An arginine on a loop of the target, a STAS domain-containing protein from Amycolatopsis, meets two acidic and two aromatic side chains of the starting nanobody. All structures and binding effects described here are predicted by computation; none has been measured in a laboratory.

Target sequence: MSTFLESPPAKHHARTSPGRPPATGTASVRSPDPGGSLRLTVIRPDPATAVIEVGGELVAATAPRLAHLLGPRLTSALRTVVIDLSAVTSLDTIGLGVLVHAWHQAAVTGRALKLVTGPGGVKRALENAGLDTRA

Starting nanobody: EVQLVESGGGLVQPGGSLRLSCAASGFTFSDYNIAWFRQAPGKEREFVAESYDSEIIDYGASVVGRFTMSRDDSKNTVYLQMNSLRAEDTAVYYCAASPKNREDYAEPYWGQGTLVTVSS

Structure prediction before any mutation:
């Protein structure tokens, strides 16, 4: 089953330090990933928190993959969802729209959504869209 | 009324495998997220895995790559296949069910647990 309905799928992966296992929200069942332009990793540091690490290009062609991971979690028993955008290298209007939608959905469902960025253009884009970010 | 019954625990040697089951009743299976948690003596409960649907599954960092969660809608049952077991996997394993699509937080329904012991 494809994780994208209208765009070519992107590749998954993981990594940080020695002995790191792969971690995914859609484990081993994946469509082919032609370039790995967006990387998504879901981490559960405690029972009520999910951290979604986003790397690479969050743009029109890739944004539906992020939306697919966010929807179920923002309507679940999770209290906190963290989107870590510190490794995002490109963000267009469609990618930003996914983040804005998630922000409003979290507010409606009573969950905390935290957006983590590094310095630079992504942080500025989120602030210009009225979203609160954390470093 | 939601009821959850875990089974399949037991004694296994390191490197071995076990398959846990959680049979659920009292709910429409697709309306709930189903999760596995574990608790070793003297430790806090640890997240193991959660299925939001058959395709969207979270794993805890300590088990990713070794454990696989699946579900059988026709039997109202979820499974946890545990491979490459280690002594630190010794714990009571619980399944839990949380309603989907809620506007507010609600405590999950919990099963009674099944003991897994990994020892040579």
């Amino acid at each position: 089953m494809s994780t994208f309905l209208e765009s070519p799928p992107a590749k998954h992966h993981a990594r940080t330090s020695p002995g790191r296992p792969p971690a995914t929200g859609t484990a081993s069942v994946r469509s082919p990933d032609p370039g790995g332009s967006l990387r998504l990793t879901v981490i559960r540091p405690d029972p009520a928190t999910a951290v979604i690490e986003v790397g690479g290009e969050l743009v029109a062609a890739t944004a539906p993959r992020l939306a697919h991971l966010l929807g179920p979690r923002l309507t679940s028993a999770l209290r906190t969802v963290v989107i870590d955008l510190s490794a995002v290298t490109s963000l267009d209007t469609i990618g930003l729209g996914v983040l804005v939608h998630a922000w409003h959905q979290a507010a409606v469902t009573g969950r905390a959504l935290k957006l983590v960025t590094g310095p630079g253009g992504v942080k500025r884009a989120l602030e210009n869209a009225g979203l609160d970010t954390r470093a | 009324e939601v009821q959850l019954v875990e089974s399949g625990g037991g004694l296994v040697q390191p490197g071995g495998s076990l398959r846990l089951s959680c049979a659920a009743s009292g709910f429409t299976f697709s309306d709930y997220n189903i999760a596995w948690f574990r608790q070793a003596p003297g430790k806090e409960r640890e997240f193991v895995a959660e299925s939001y649907d058959s395709e969207i599954i979270d794993y805890g960092a300590s088990v990713v790559g070794r454990f696989t969660m699946s579900r059988d809608d026709s039997k109202n049952t979820v499974y946890l296949q545990m491979n490459s077991l280690r002594a630190e996997d010794t714990a009571v394993y619980y399944c839990a069910a949380s309603p989907k699509n809620r506007e507010d937080y609600a405590e999950p329904y919990w099963g009674q647990g099944t003991l897994v012991t990994v020892s040579s």

Numbering runs sequentially along each chain, without an antibody scheme. That arginine, target R44, forms salt bridges with binder E50 and D58, hydrogen-bonds to binder Y52 and rests against binder F47. The nanobody's CDR3 meets target T75, A77, R79 and R111. Each variant is made from and compared with the baseline, the best design so far.

## Variant 1

What does N33I/D58N do to the starting nanobody?

Prediction: Predicted affinity decreases sharply. In the baseline, N33 in CDR1 only grazes target S76, while D58 in CDR2 lies against target V42 and forms salt bridges with R44 and R73. The variant cannot be placed reliably. Losing the negative charge is a plausible cause, but the two substitutions are not separated.

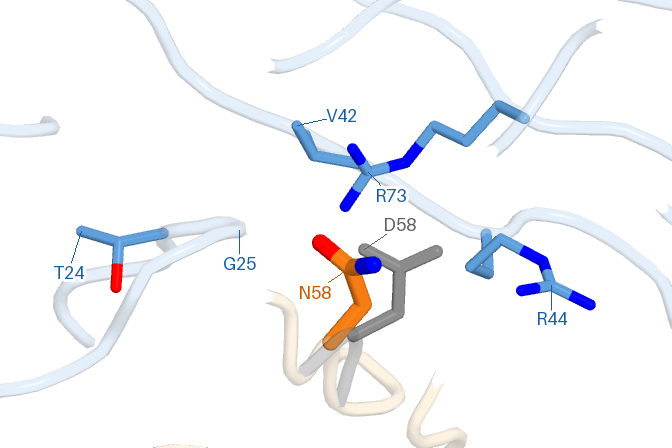
D58N overlaid on the earlier pose, with the old side chain gray, the new one orange, and target residues including V42, R44 and R73 blue. Each close-up shows one of several predicted models, with close polar atoms joined by dashes; the description keeps to bonds found in a majority of the models.

## Variant 2

What follows from D58E, which lengthens the acidic side chain?

Prediction: There is a large decrease in predicted affinity, and no dependable pose emerges. Glutamate keeps the charge that pairs with target R44 and R73 but adds a methylene group. This suggests that the carboxylate's position matters as well as its charge.

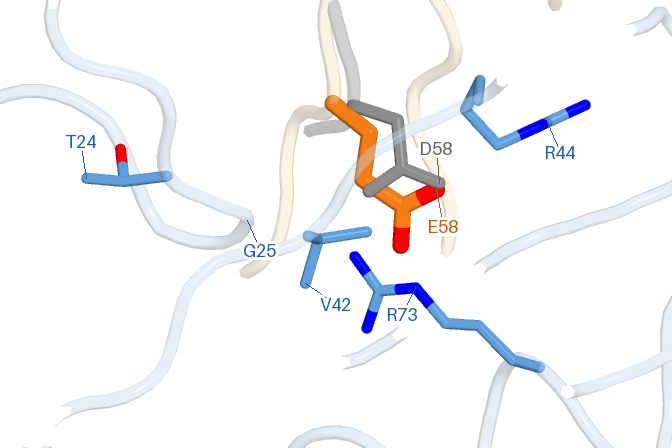
D58E overlaid on the earlier pose, beside target V42, R44 and R73.

## Variant 3

How does N33Y in CDR1 fare?

Prediction: Predicted affinity decreases. The asparagine makes only a glancing contact with target S76, so there is little to lose directly. The larger ring may be hard to accommodate in this baseline, though the variant's placement is too uncertain to tell.

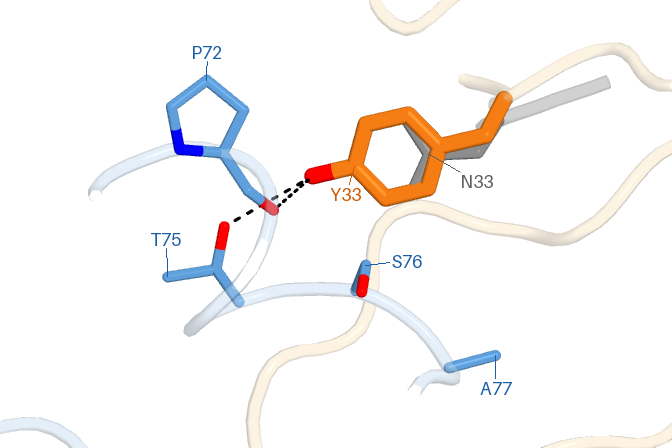
N33Y with target P72, T75, S76 and A77.

## Variant 4

What is the effect of N101W in CDR3?

Prediction: The substitution decreases predicted affinity. Binder N101 holds target T75 through a backbone-to-backbone hydrogen bond and further hydrogen bonding. Tryptophan's bulk may disturb that close approach, but there is no trustworthy pose to show it.

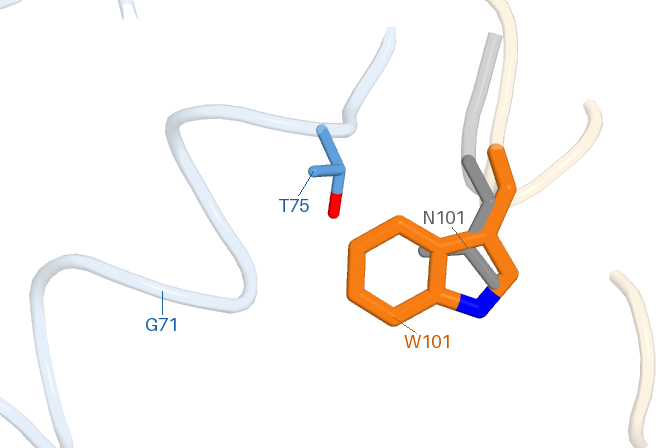
N101W overlaid on the earlier pose, near target G71 and T75.

## Variant 5

How does the design respond to E50F/D58K?

Prediction: Predicted affinity decreases steeply. Both acids that pair with target R44 are gone, and lysine would bring a positive charge toward R44 and R73. Lost attraction and added repulsion could each contribute; the new contacts are unresolved.

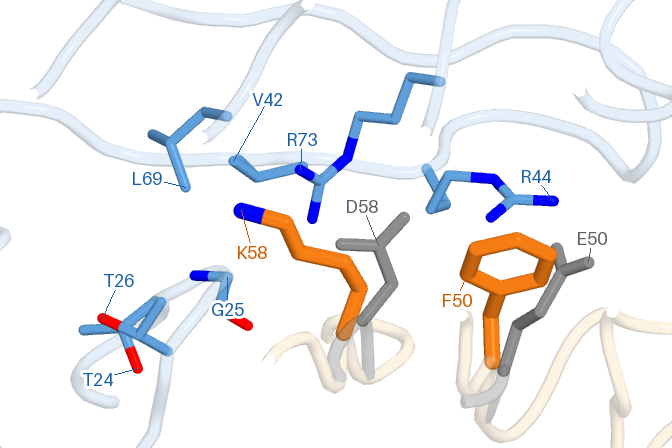
E50F/D58K overlaid on the earlier pose, with target V42, R44, L69 and R73.

## Variant 6

What happens with D58H/D104E/Y105I?

Prediction: A large decrease in predicted affinity results, with no settled binding position. Histidine lacks the negative charge behind the salt bridges of binder D58. In the baseline's CDR3, D104 merely brushes target T109 and R111, while Y105 rests on A77 and R79. The change at 58 could suffice, but lost aromatic packing may add to it.

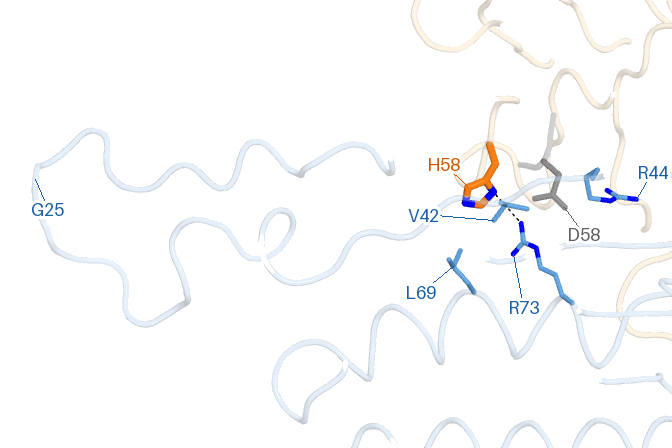
D58H among target V42, R44, L69 and R73.

## Variant 7

What does E50Y/D58S/D104G produce?

Prediction: Predicted affinity decreases greatly. The hydroxyls of tyrosine and serine can hydrogen-bond, but cannot reproduce the salt bridges to target R44 and R73. Glycine may also loosen CDR3 near target T109 and R111. The complex is uncertain, and no substitution can be singled out.

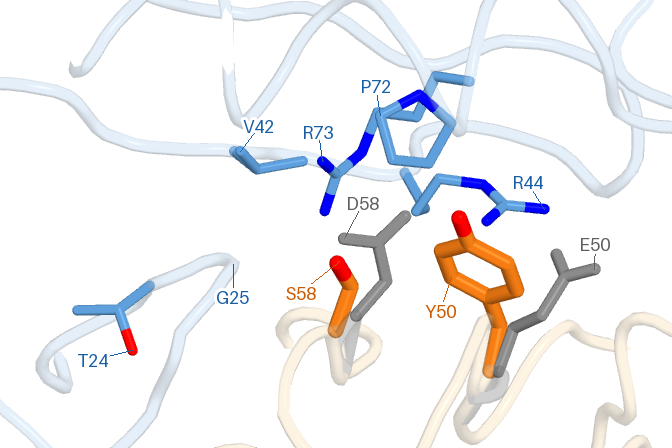
E50Y/D58S overlaid on the earlier pose, with target V42, R44, P72 and R73.

## Variant 8

How does I56N in CDR2 fare?

Prediction: Predicted affinity increases greatly. Isoleucine simply leans on target H68, whereas asparagine hydrogen-bonds to the H68 backbone and to R73 as the pose shifts. An amide can both donate and accept hydrogen bonds, which appears to suit the polar groups of this helical stretch. I56N joins the baseline.

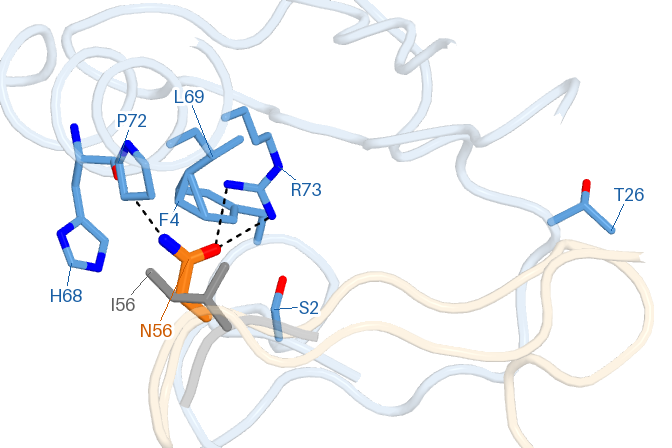
I56N with target H68, L69, P72 and R73.

## Variant 9

What is the effect of E55P at the neighbouring position?

Prediction: This substitution decreases predicted affinity. Neither glutamate nor proline keeps a steady contact with the target, so direct contacts do not explain the result. The pose moves, perhaps because proline restricts the CDR2 backbone.

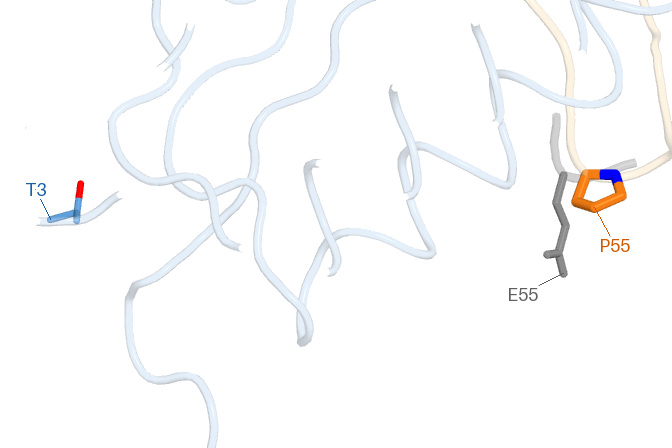
E55P with target T3.

## Variant 10

What follows from Y52N/S98D/N101G?

Prediction: Predicted affinity decreases sharply. In the baseline, binder Y52 hydrogen-bonds to target R44 and lies against P72, R73 and S76. Binder S98 skims target A77, and binder N101 pairs its backbone with that of target T75. No reliable pose remains; the missing ring, new charge and extra flexibility are all possible causes.

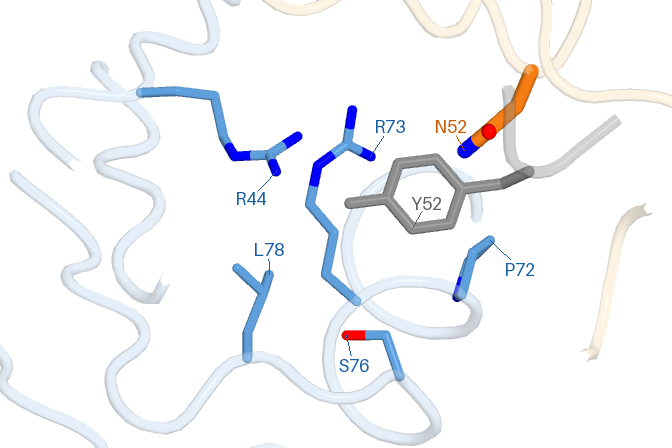
Y52N with target R44, P72, R73, S76 and L78.

## Variant 11

What does Y52N do alone?

Prediction: The decrease in predicted affinity is again large, so this substitution is damaging without the other two. The variant's position is unclear, but asparagine is probably too small to replace the ring's packing against target P72, R73 and S76.

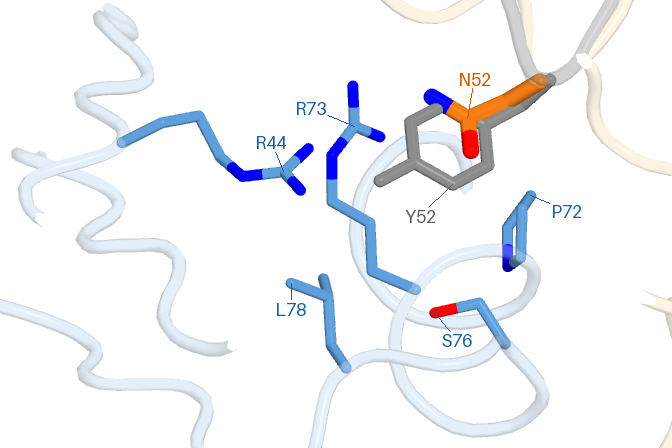
Y52N overlaid on the earlier pose, beside target R44, P72, R73 and S76.

## Variant 12

How does the design respond to D58L?

Prediction: Predicted affinity decreases steeply, and the binder finds no convincing placement. Leucine is branched like aspartate and might still touch target V42, but it cannot form salt bridges with R44 and R73. Taken with D58E, this points to a need for both negative charge and short reach.

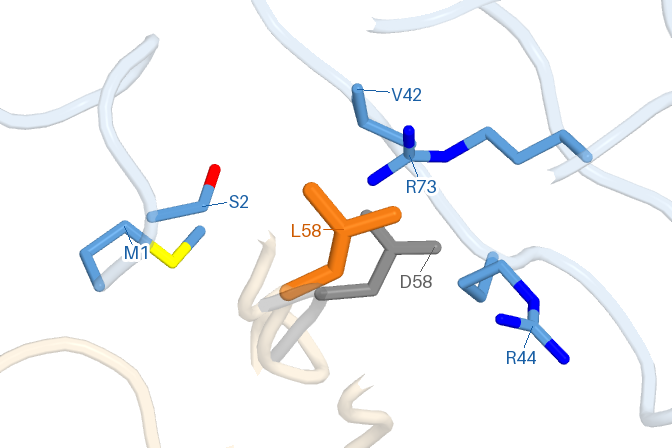
D58L overlaid on the earlier pose, near target V42, R44 and R73.

## Variant 13

What happens with Y52F/R102P?

Prediction: Predicted affinity increases. Binder F52 gives up the hydrogen bond to target R44 but keeps the packing against P72, R73 and S76 and adds L78, suggesting that the ring matters more than the hydroxyl. At binder position 102, backbone hydrogen bonds with target T75 and R111 give way to proline packing against S76, A77 and R111.

In the shifted pose, binder E55 hydrogen-bonds to target H68, and binder N56 settles against target R73. Neither substitution can take the credit alone, and both join I56N in the baseline.

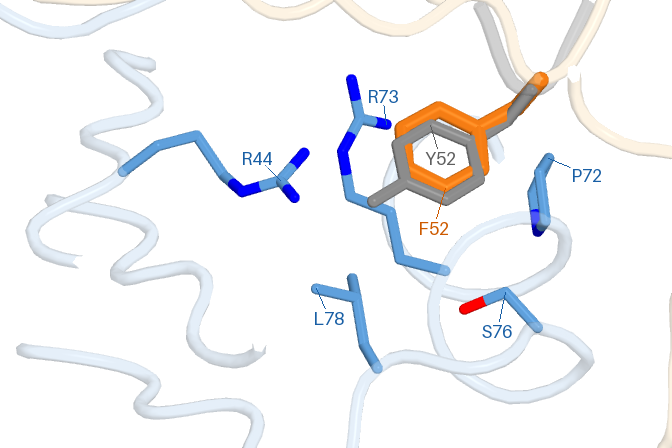
Y52F with the old binder overlaid on the new pose, among target R44, P72, R73, S76 and L78.

## Variant 14

What does N33Y do in this baseline?

Prediction: It brings a large decrease in predicted affinity. Where asparagine only grazes target T75 and S76, tyrosine lies against P72 and S76 and hydrogen-bonds to T75. But the binder moves: its F52 leaves target L78, its E55 loses the bond to target H68, and its N56 trades packing against target R73 for a bond to the H68 backbone. The local gain may come at the expense of CDR2.

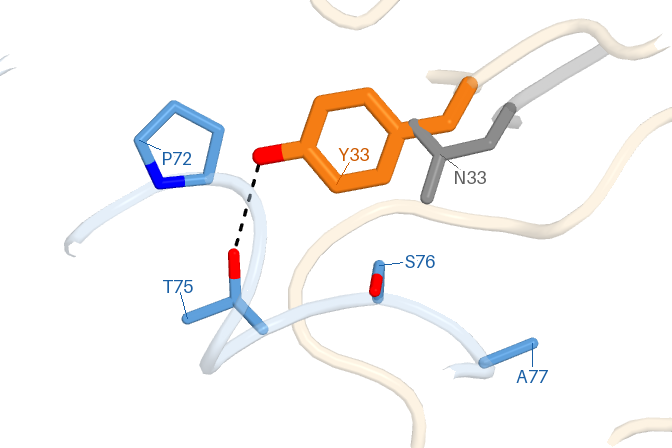
N33Y beside target P72, T75, S76 and A77.

## Variant 15

How does N33Y/N101S fare?

Prediction: Predicted affinity decreases, though less than with N33Y alone. Binder S101 keeps the backbone bond with target T75 but no longer packs against it, while binder Y33 now does. The same CDR2 changes recur, and binder D58 gains contact with target V42. The smaller serine may leave more room for the ring.

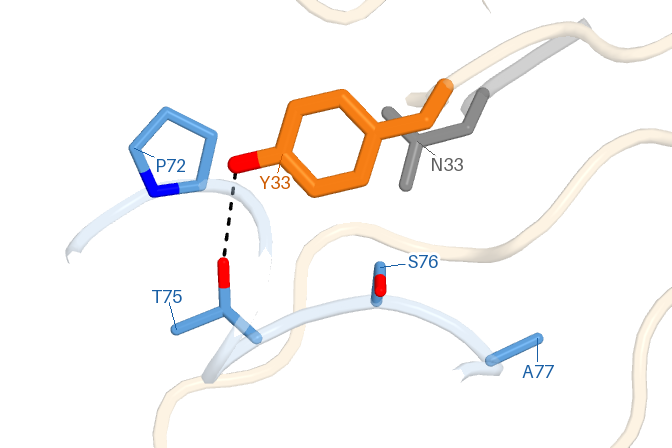
N33Y near target P72, T75, S76 and A77.

## Variant 16

What follows from N33Y/Y105W?

Prediction: Predicted affinity decreases greatly. Binder Y33 contacts target P72, T75 and S76, now with a hydrogen bond to the P72 backbone, yet the same CDR2 contacts are lost. At binder position 105, a faint touch on target R79 becomes a faint touch on A77. The larger ring apparently offers little compensation.

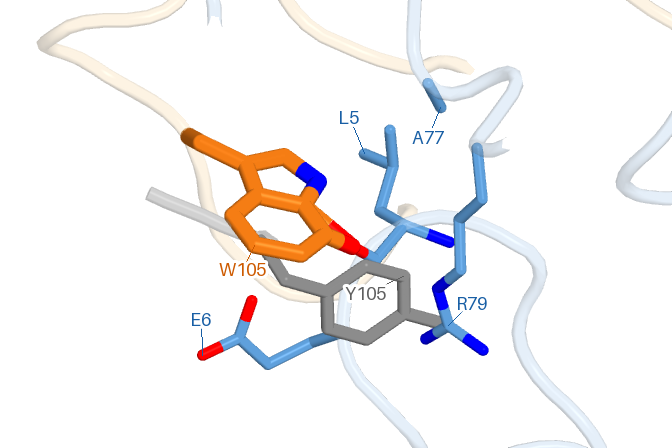
Y105W with the old binder overlaid on the new pose, near target A77 and R79.

## Variant 17

What is the effect of N33Y/N101S/E103Y?

Prediction: The combination increases predicted affinity. Binder Y33 rests against target P72, T75 and S76 and hydrogen-bonds to T75. In the shifted pose, binder S101 keeps its bond with target T75, binder S101 and D104 gain backbone hydrogen bonds to target R111, and binder Y105 and N56 bond to the backbones of target A77 and H68, respectively. Binder F52 loses target S76 and L78, and binder E55 loses its bond to target H68.

Only E103Y separates this design from variant 15, so it makes the difference in this setting. Yet glutamate has no steady contact there, and tyrosine only brushes target V108 and T109. The benefit is probably indirect, through the seating of CDR3. All three substitutions are kept.

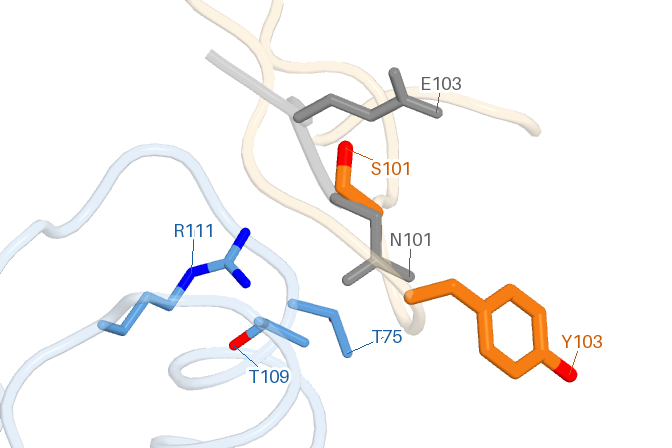
N101S/E103Y with target T75, T109 and R111.

## What the target wants

Variant 17 is the best design overall. It carries N33Y/Y52F/I56N/N101S/R102P/E103Y, with a confidently modelled interface and a large increase in predicted affinity over the start.

Final nanobody: EVQLVESGGGLVQPGGSLRLSCAASGFTFSDYYIAWFRQAPGKEREFVAESFDSENIDYGASVVGRFTMSRDDSKNTVYLQMNSLRAEDTAVYYCAASPKSPYDYAEPYWGQGTLVTVSS

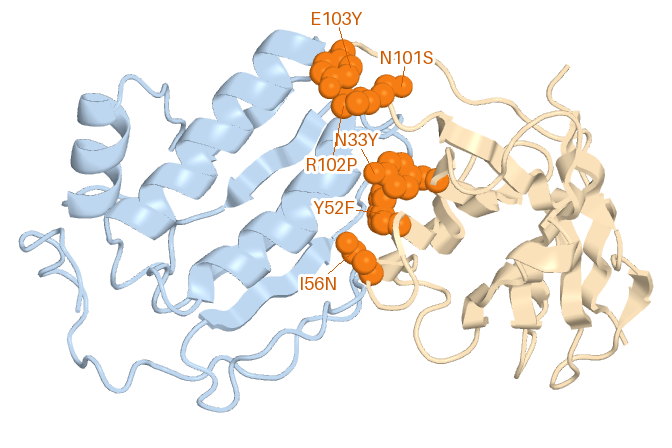
The whole final complex, with the target pale blue, the binder pale orange and the side chains that differ from the start as orange spheres.

The predictions favor an acidic anchor: binder E50 paired with target R44, and binder D58 with both R44 and R73. Every variant replacing D58 fares far worse, even with glutamate; E50 changes only alongside it, so its own importance is less certain. Framework F37 and F47 supply packing against target P47 and R44, respectively.

Around this anchor, the predictions favor an aromatic ring at binder position 52 against target P72 and R73, and a small amide at 56 to bond with R73 and the H68 backbone. They also favor a CDR3 that follows target T75, A77 and R111 through hydrogen bonds involving backbone groups, here with S101, P102, Y103, D104 and Y105 in the loop.

The changes to avoid, on these predictions, are replacing the binder's aspartate at 58, shrinking 52 to asparagine, and placing proline at 55 or tryptophan at 101. Tyrosine at 33 depends on its company: despite its added contacts, it appears in an improved design only together with S101 and Y103.